# Shaping a helical minibinder against a Bacteroidota peptidylprolyl isomerase

The target is a peptidylprolyl isomerase from Bacteroidota, a type of enzyme that interconverts cis and trans peptide bonds before proline. The site spans several strands and neighbouring loops, where aromatic and aliphatic side chains lie among polar and acidic ones.

Target sequence: MKKYIVIILAAFALFACESSKNYSVQVANQKKKIKEYIAKHNLNILSSYPKDSVFKPADYLWENEDSIVFHLTQKGNGREVKVGDIVQVRWVQYTLDGKDSVSYWTTSDLSFPLEIMYNPNSAAERNNLNCIGWQSAIGKMKHSGAVADIIIPSPIGLLHAFNSVTAYRYKFTFLVLPK

Starting binder sequence: PPPPSPATRARGEMLARQHELGRRAYEVFEAARDDKSPERKAEVQRQVQALQEEARTLGLRQAFSFRVQVLMRRYG

This is the structural model for those sequences.
Amino acid sequence: MKKYIVIILAAFALFACESSKNYSVQVANQKKKIKEYIAKHNLNILSSYPKDSVFKPADYLWENEDSIVFHLTQKGNGREVKVGDIVQVRWVQYTLDGKDSVSYWTTSDLSFPLEIMYNPNSAAERNNLNCIGWQSAIGKMKHSGAVADIIIPSPIGLLHAFNSVTAYRYKFTFLVLPK
Amino acid sequence: PPPPSPATRARGEMLARQHELGRRAYEVFEAARDDKSPERKAEVQRQVQALQEEARTLGLRQAFSFRVQVLMRRYG
């Protein structure tokens, strides 16, 4: 009995160590894939948000490797989002190699988009309906009706992306609901 | 074009179920928008509770509750 407990505990320790090493490799591979995407598309990486909020076609903001890669495709013409607002999000999710996509780009009020609260300063519950990366994007997009192209690294992504240690690209938009 | 991977297909199917639950919830509130009687309110509550249970079995309870909150605000 006692030696089986020691063997089981040692096996868990080895598995945990190997799992941590494998995760670190997966994170490094993910960062490499993001950098490869940037190089392949000849993106111009900005380290700070443009003062005039104008993104040239190849201009992408990447403040650091733990943040989203962000491009404002279209300025919104609606009101500026505030903490506590309910927003409707629409998106298309792509793998970085472009071979897979899934769309939640609804076209009418009858097909209700995903609704989330804009609350970037609270710990986001990790799930498949909201993530820190989306909150960051909405804050950078600022105005209802904005459209962005973004890459979200897995630690701030949706639960499925976190679990697979995979960065995804999004075409992303939001609308602020009336109060 | 090649078919989406199984994982991508599964995510798309779950999103479609979430969308359909939201649409059905919208229809419940829309059908009752002009009838504020206690009887109609009780019927809406029953219909929403049934959808809430369906959402729970799909792992969508929190999202569906938030959707209901938005609809109550809209039709309030």

The binder has 76 residues in three helices; every residue mentioned with a higher number belongs to the target. Helix 1 runs past the target's D100, W91, Y104 and F112, while helix 3 lies against I86, E115 and L129. All structures here, and all verdicts on whether a mutation helps or hurts binding, come from computation rather than measurement. Each mutant is made from, and compared with, the best design so far, called the parent.

## Polar contacts on helices 1 and 3

R11K is predicted to diminish binding. In the parent, R11 on helix 1 hydrogen bonds to the target's Q93 and rests against H160. Lysine keeps the charge but lacks the flat guanidinium group, which suggests that charge alone is not enough here. The mutant cannot be placed reliably on the target, so its own contacts are unknown.

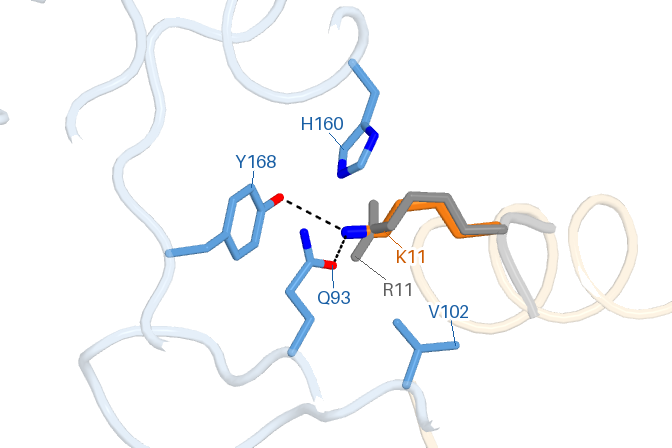
R11K near Q93, V102 and H160, with the old side chain in gray, the new one in orange and target residues in blue. Each close-up shows one of several predicted models, with close polar atoms joined by dashes; only those that persist from model to model count as bonds in the text.

L15M+G22W+Q62W+V70H is a poorer predicted binder. The parent's L15 sits against the target's W91 and Y104, G22 grazes F112, Q62 hydrogen bonds to E125, and V70 touches E115. The tryptophans add considerable bulk, but without a dependable model of the complex, no single mutation can be blamed.

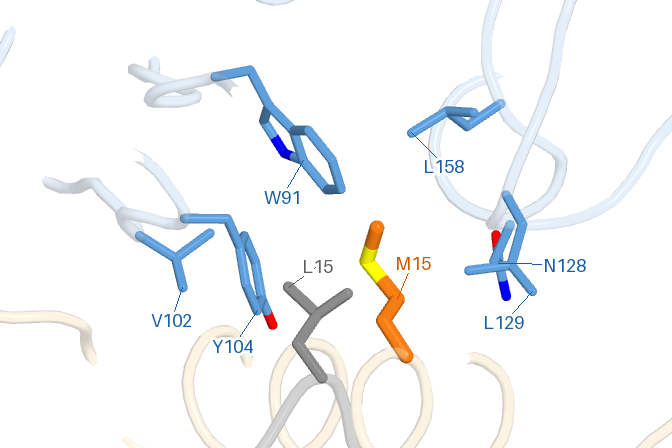
L15M among the target's W91, V102, Y104 and L129.

S5H+R11N+R67F+R73I is predicted to diminish binding sharply. Each replaced residue makes a polar contact with the target: S5 with D100, R11 with Q93, R67 through a salt bridge with E115, and R73 with the backbone of P178. Disturbing them together is plausibly costly, though the mutant's placement is too uncertain to tell.

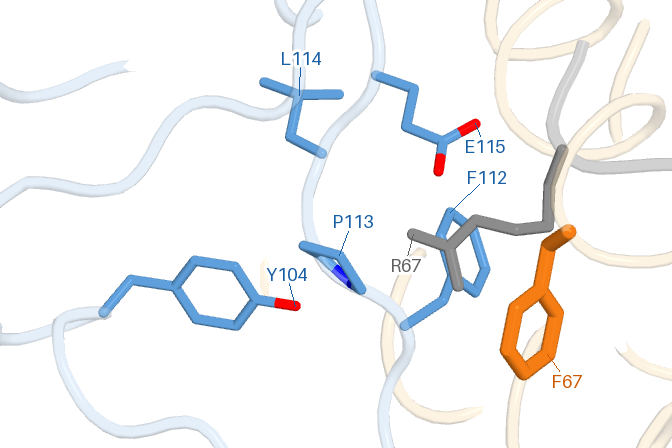
R67F beside the target's F112, P113 and E115.

Q62R makes a poorer predicted binder, so the starting design remains the parent. Q62 on helix 3 hydrogen bonds to the target's E125, and arginine might seem a natural partner for that carboxylate. No convincing complex emerges, however, and the contacts leave the loss unexplained.

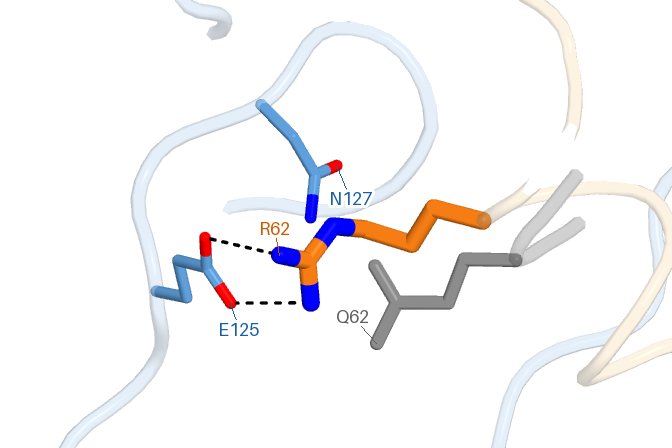
Q62R with the target's E125 and N127.

## Helix 1 along the aromatic surface

H19N is predicted to boost binding, and this mutant becomes the parent. Histidine lies against the target's Y104 and S111 and hydrogen bonds to the S111 backbone. Asparagine instead bonds to Y104 and the backbone of F112, while nestling among Y104, L110 and F112. Its compact amide, both donor and acceptor, probably suits the spacing between the tyrosine and the loop.

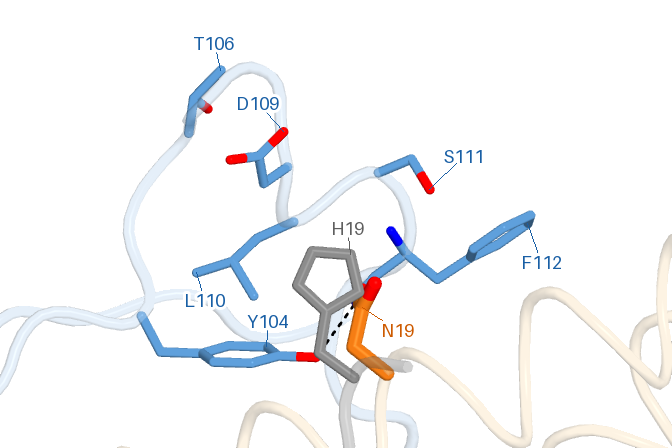
H19N beside the target's Y104, L110, S111 and F112.

R11F gives a better predicted binder and is carried forward with H19N. In the parent, arginine engages only the target's H160, through packing and a hydrogen bond. Phenylalanine gives up that bond but reaches W91, Q93, V102 and L158 as well as H160. This patch is largely nonpolar, and covering it with a ring appears to be worth more than a polar contact at its edge. Nearby, the binder's M14 now meets N128 and L129, and Q18 meets L129.

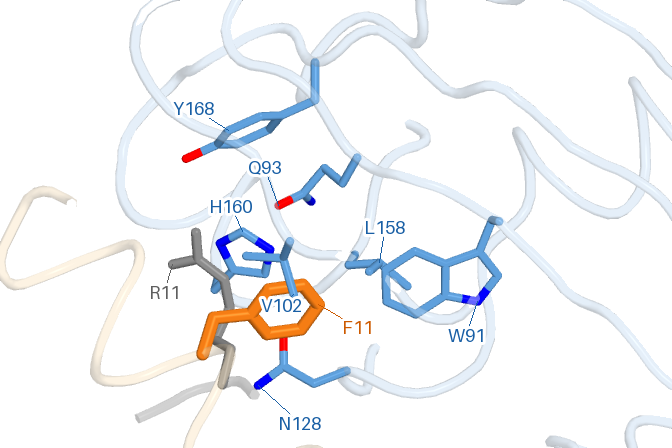
R11F among the target's W91, Q93, V102, L158 and H160.

L15W is a much poorer predicted binder. Tryptophan keeps leucine's contacts with the target's W91 and Y104 and adds L114 and L129. Its neighbours on helix 1 pay for this: M14 leaves L129, Q18 loses its hydrogen bond to Y104, and N19 leaves L110. The indole is probably too large to let the helix sit as before.

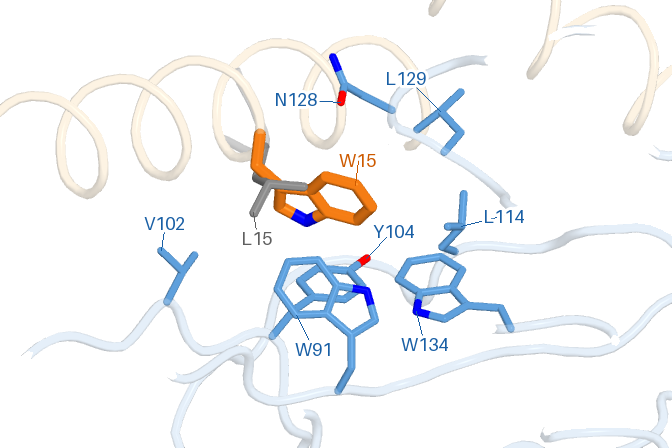
L15W with the target's W91, Y104, L114 and L129.

With M14N, binding is predicted to diminish. Methionine lies across the target's loop residues N128 and L129, whereas the shorter, polar asparagine only brushes N128. Position 14 seems to need reach and nonpolar surface. The model also shifts on helix 3, where F66 trades I86 and E115 for L129 and N130.

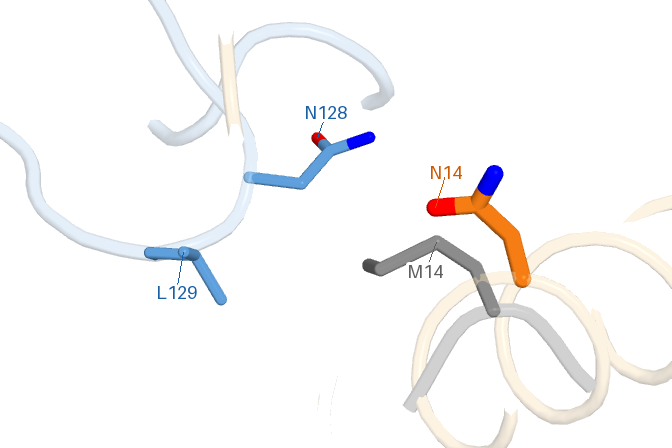
M14N next to the target's N128 and L129.

L15Q is predicted to diminish binding greatly, and yields no trustworthy bound arrangement. Glutamine is close to leucine in size, but would put a polar amide against the rings of the target's W91 and Y104. Together with L15W, this suggests that position 15 needs both hydrophobicity and moderate size.

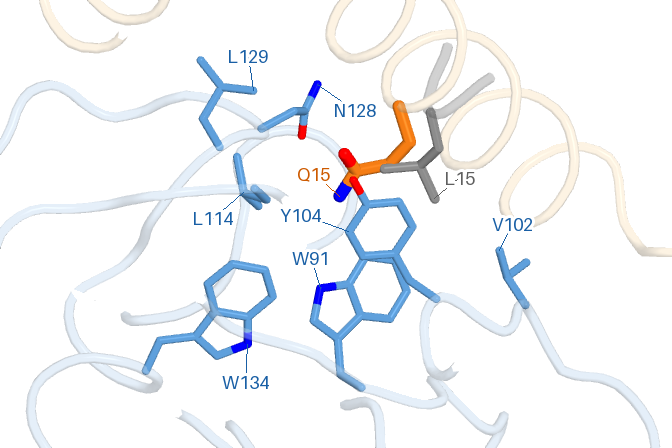
L15Q near the target's W91, V102 and Y104.

## The F112 loop and the W91 patch

R67F on its own produces a far poorer predicted binder. In the current parent, R67 on helix 3 leans on the target's F112 and hydrogen bonds to the backbone of P113. Phenylalanine still touches F112 but offers that backbone no partner. Elsewhere, M14 parts from L129, Q18 loses its bond to Y104, and F66 leaves I86, so the cost may be spread across the interface.

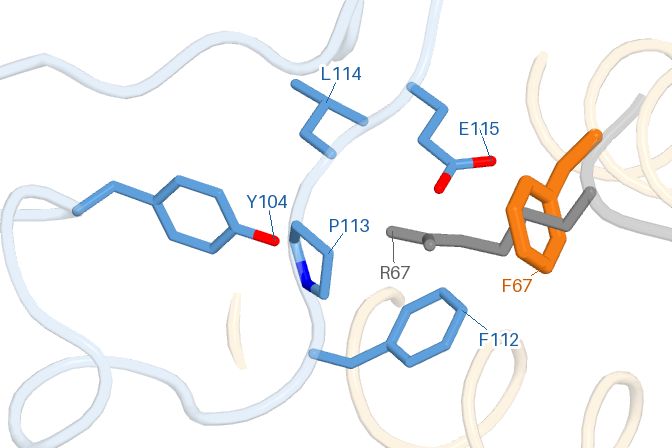
R67F against the target's F112, P113 and L114.

R67I is predicted to diminish binding. Isoleucine loses both F112 and the bond to P113, touching the target's L129 instead, and helix 1 loosens around Y104 and L129. Since aromatic and aliphatic replacements both fall short, position 67 may prefer a flexible side chain with a polar tip.

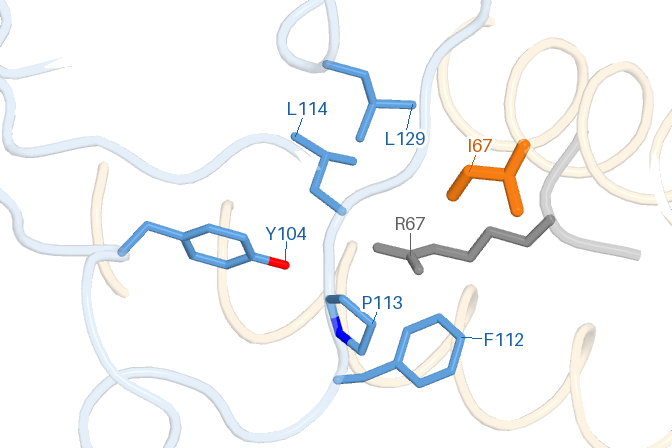
R67I with the target's F112, P113 and L129.

F11A is a much poorer predicted binder, leaving H19N+R11F as the parent. A methyl group cannot span the target surface that phenylalanine covers, from W91 and V102 to L158 and H160. The mutant has no well-defined position on the target, consistent with the ring acting as an anchor.

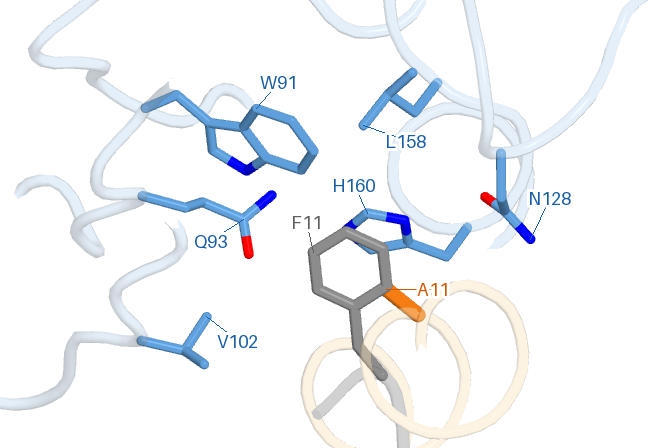
F11A facing the target's W91, V102, L158 and H160.

## Around the L129 loop

M14F+Q18N+L60I+R67Q is predicted to boost binding, and the whole set passes into the parent. F14 keeps methionine's contacts with the target's N128 and L129, now using a rigid ring. N18 stays on L129 but lacks glutamine's hydrogen bond to Y104. Q67 leaves F112 and P113 for L129, and position 60 has no lasting contact before or after.

Positions 14, 18 and 67 thus converge on L129, which may explain the gain, although no mutation can be credited separately. The binder's F66 also moves to E125 and N127. The hydrogen bonds from Q18 and R67 are evidently dispensable in this setting, so their loss may not fully explain the earlier setbacks.

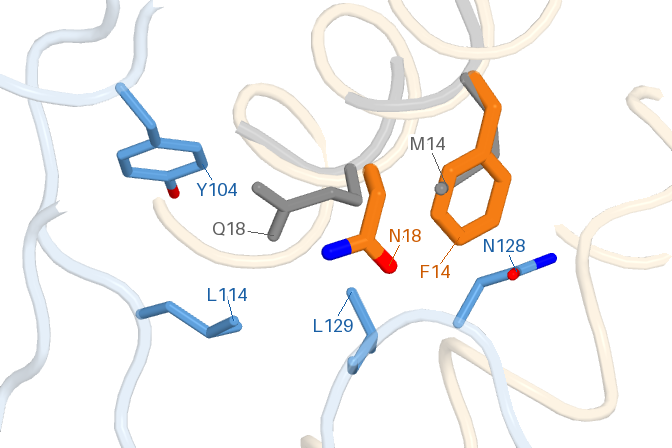
M14F+Q18N near the target's Y104, N128 and L129.

F11L+A16S+R23Y+F66Y gives a poorer predicted binder. L11 retains the target's V102 and H160 but no longer reaches W91, Q93 or L158. Position 16 still skims L110, and Y23 lies on F112 as arginine did. Y66 moves from E125 and N127 to I116, L129 and N130, hydrogen bonding to N130 and the M117 backbone, while Q62 loses its bond to E125. Reduced coverage at position 11 is a plausible cause, in line with F11A, but is not isolated here.

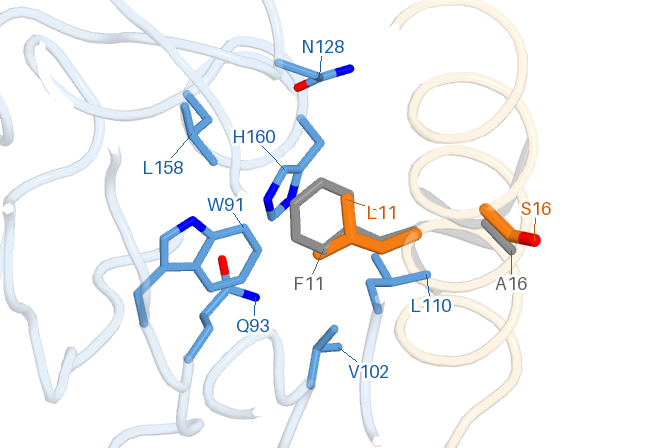
F11L+A16S with the target's W91, V102, L110 and H160.

P3R+N18A+Q45R+L58D is predicted to diminish binding severely. The mutated residues' contacts hardly explain it: position 3 still grazes the target's D100, A18 still meets L129, and positions 45 and 58 on helix 2 make no persistent contact. Yet F66 slips from E125 and N127 to I116, and Q67 leaves L129. Replacing a leucine with a charged aspartate might disturb the binder's own packing and displace helix 3.

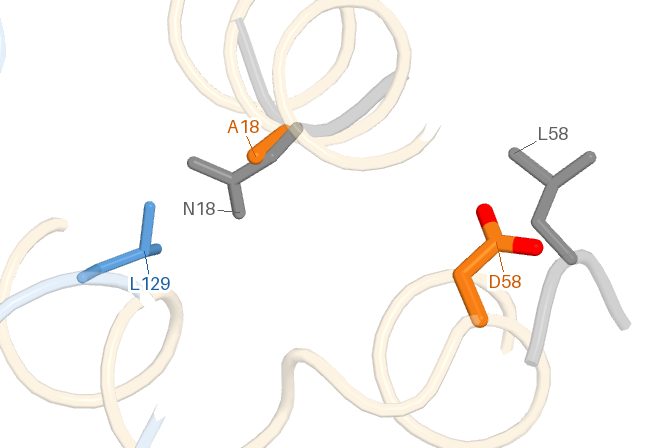
N18A+L58D, shown with the target's L129.

## The I86 and E115 strands and the adjoining loop

K41R+L51I+A63P+F66L is a far poorer predicted binder. Positions 41 and 51 stay off the interface. A63 touches the target's L129, whereas proline loses that contact and, lacking a backbone NH, may distort helix 3. L66 meets I86 in place of E125 and N127. Q62 and Q67 also lose their partners, E125 and L129, suggesting that this whole stretch sits less well.

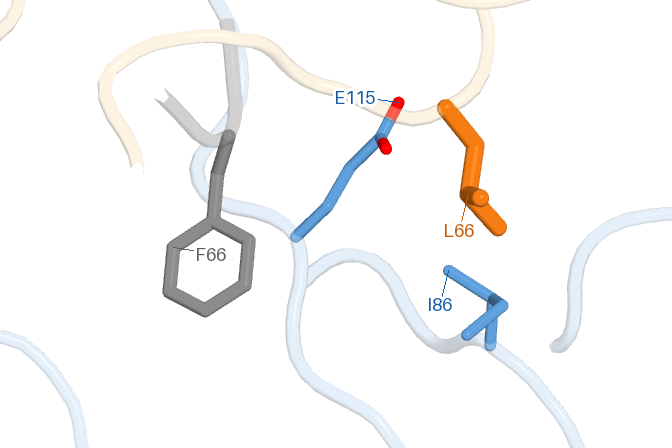
F66L near the target's I86 and E115, with the old binder superimposed on the new pose.

For P4N+R23V+V70I+R74N, binding is predicted to diminish steeply. N4 gains contact with the target's D100 and a hydrogen bond to the S101 backbone, but the other positions retreat. V23 only skims F112, and I70 scarcely reaches the surface of I86, E115 and I116 that valine covers. N74 gives up arginine's salt bridge to E115 and its packing against I86 and L177. These losses probably outweigh the gain near the N terminus.

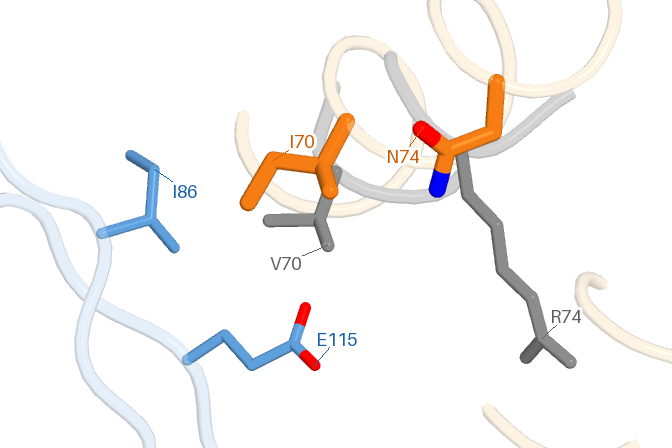
V70I+R74N by the target's I86 and E115, with the old binder overlaid on the new pose.

N19S+E20D+A50E+Q67R makes a poorer predicted binder. S19 keeps the hydrogen bond to the target's F112 backbone and touches S111, but loses L110 and the bond to Y104, presumably because it is too short. R67 returns from L129 to F112 and P113, while Q62 and F66 let go of E125. Positions 20 and 50 make no stable contact, so positions 19 and 67 are the likelier causes.

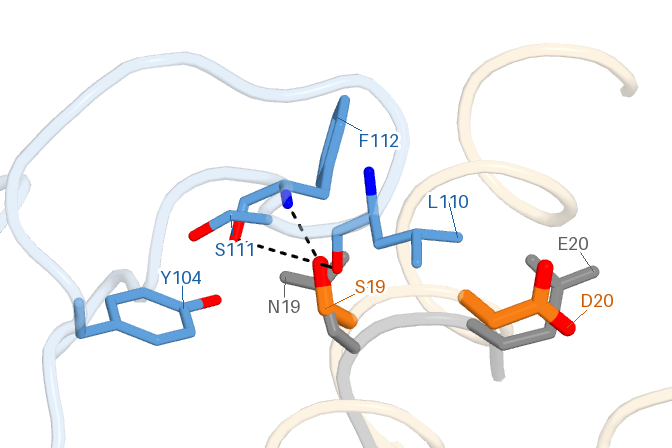
N19S+E20D with the target's Y104, L110, S111 and F112.

## The interface as a whole

The best design carries R11F+M14F+Q18N+H19N+L60I+R67Q and is a far better predicted binder than the starting one.

Final binder sequence: PPPPSPATRAFGEFLARNNELGRRAYEVFEAARDDKSPERKAEVQRQVQALQEEARTLGIRQAFSFQVQVLMRRYG

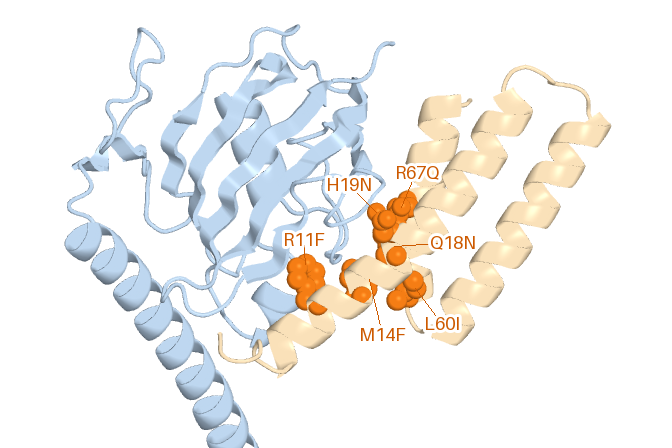
The final complex, with the target in pale blue, the binder in pale orange and side chains that differ from the start as orange spheres.

On helix 1, the predictions favor an aromatic ring at position 11 to cover the target's W91, V102, L158 and H160, a leucine-sized hydrophobe at 15 against W91 and Y104, and asparagine at 19 to bridge Y104 and the F112 backbone. Position 14 does best with a sizeable nonpolar side chain over N128 and L129. These preferences have the firmest support, because single mutations test them.

On helix 3, the predictions favor glutamine at 62 facing E125 and a flexible polar residue at 67. Evidence from combined mutations also supports keeping A63 by L129, F66 by E125 and N127, V70 on the I86 and E115 strands, and R74 paired with E115.

The models argue against shrinking position 11, putting a bulky or polar residue at 15, or placing a hydrophobe at 67. More tentatively, they disfavor proline in helix 3 and a charge in place of L58. Throughout, they favor side chains that fit their own patch while leaving neighbouring residues seated on the target.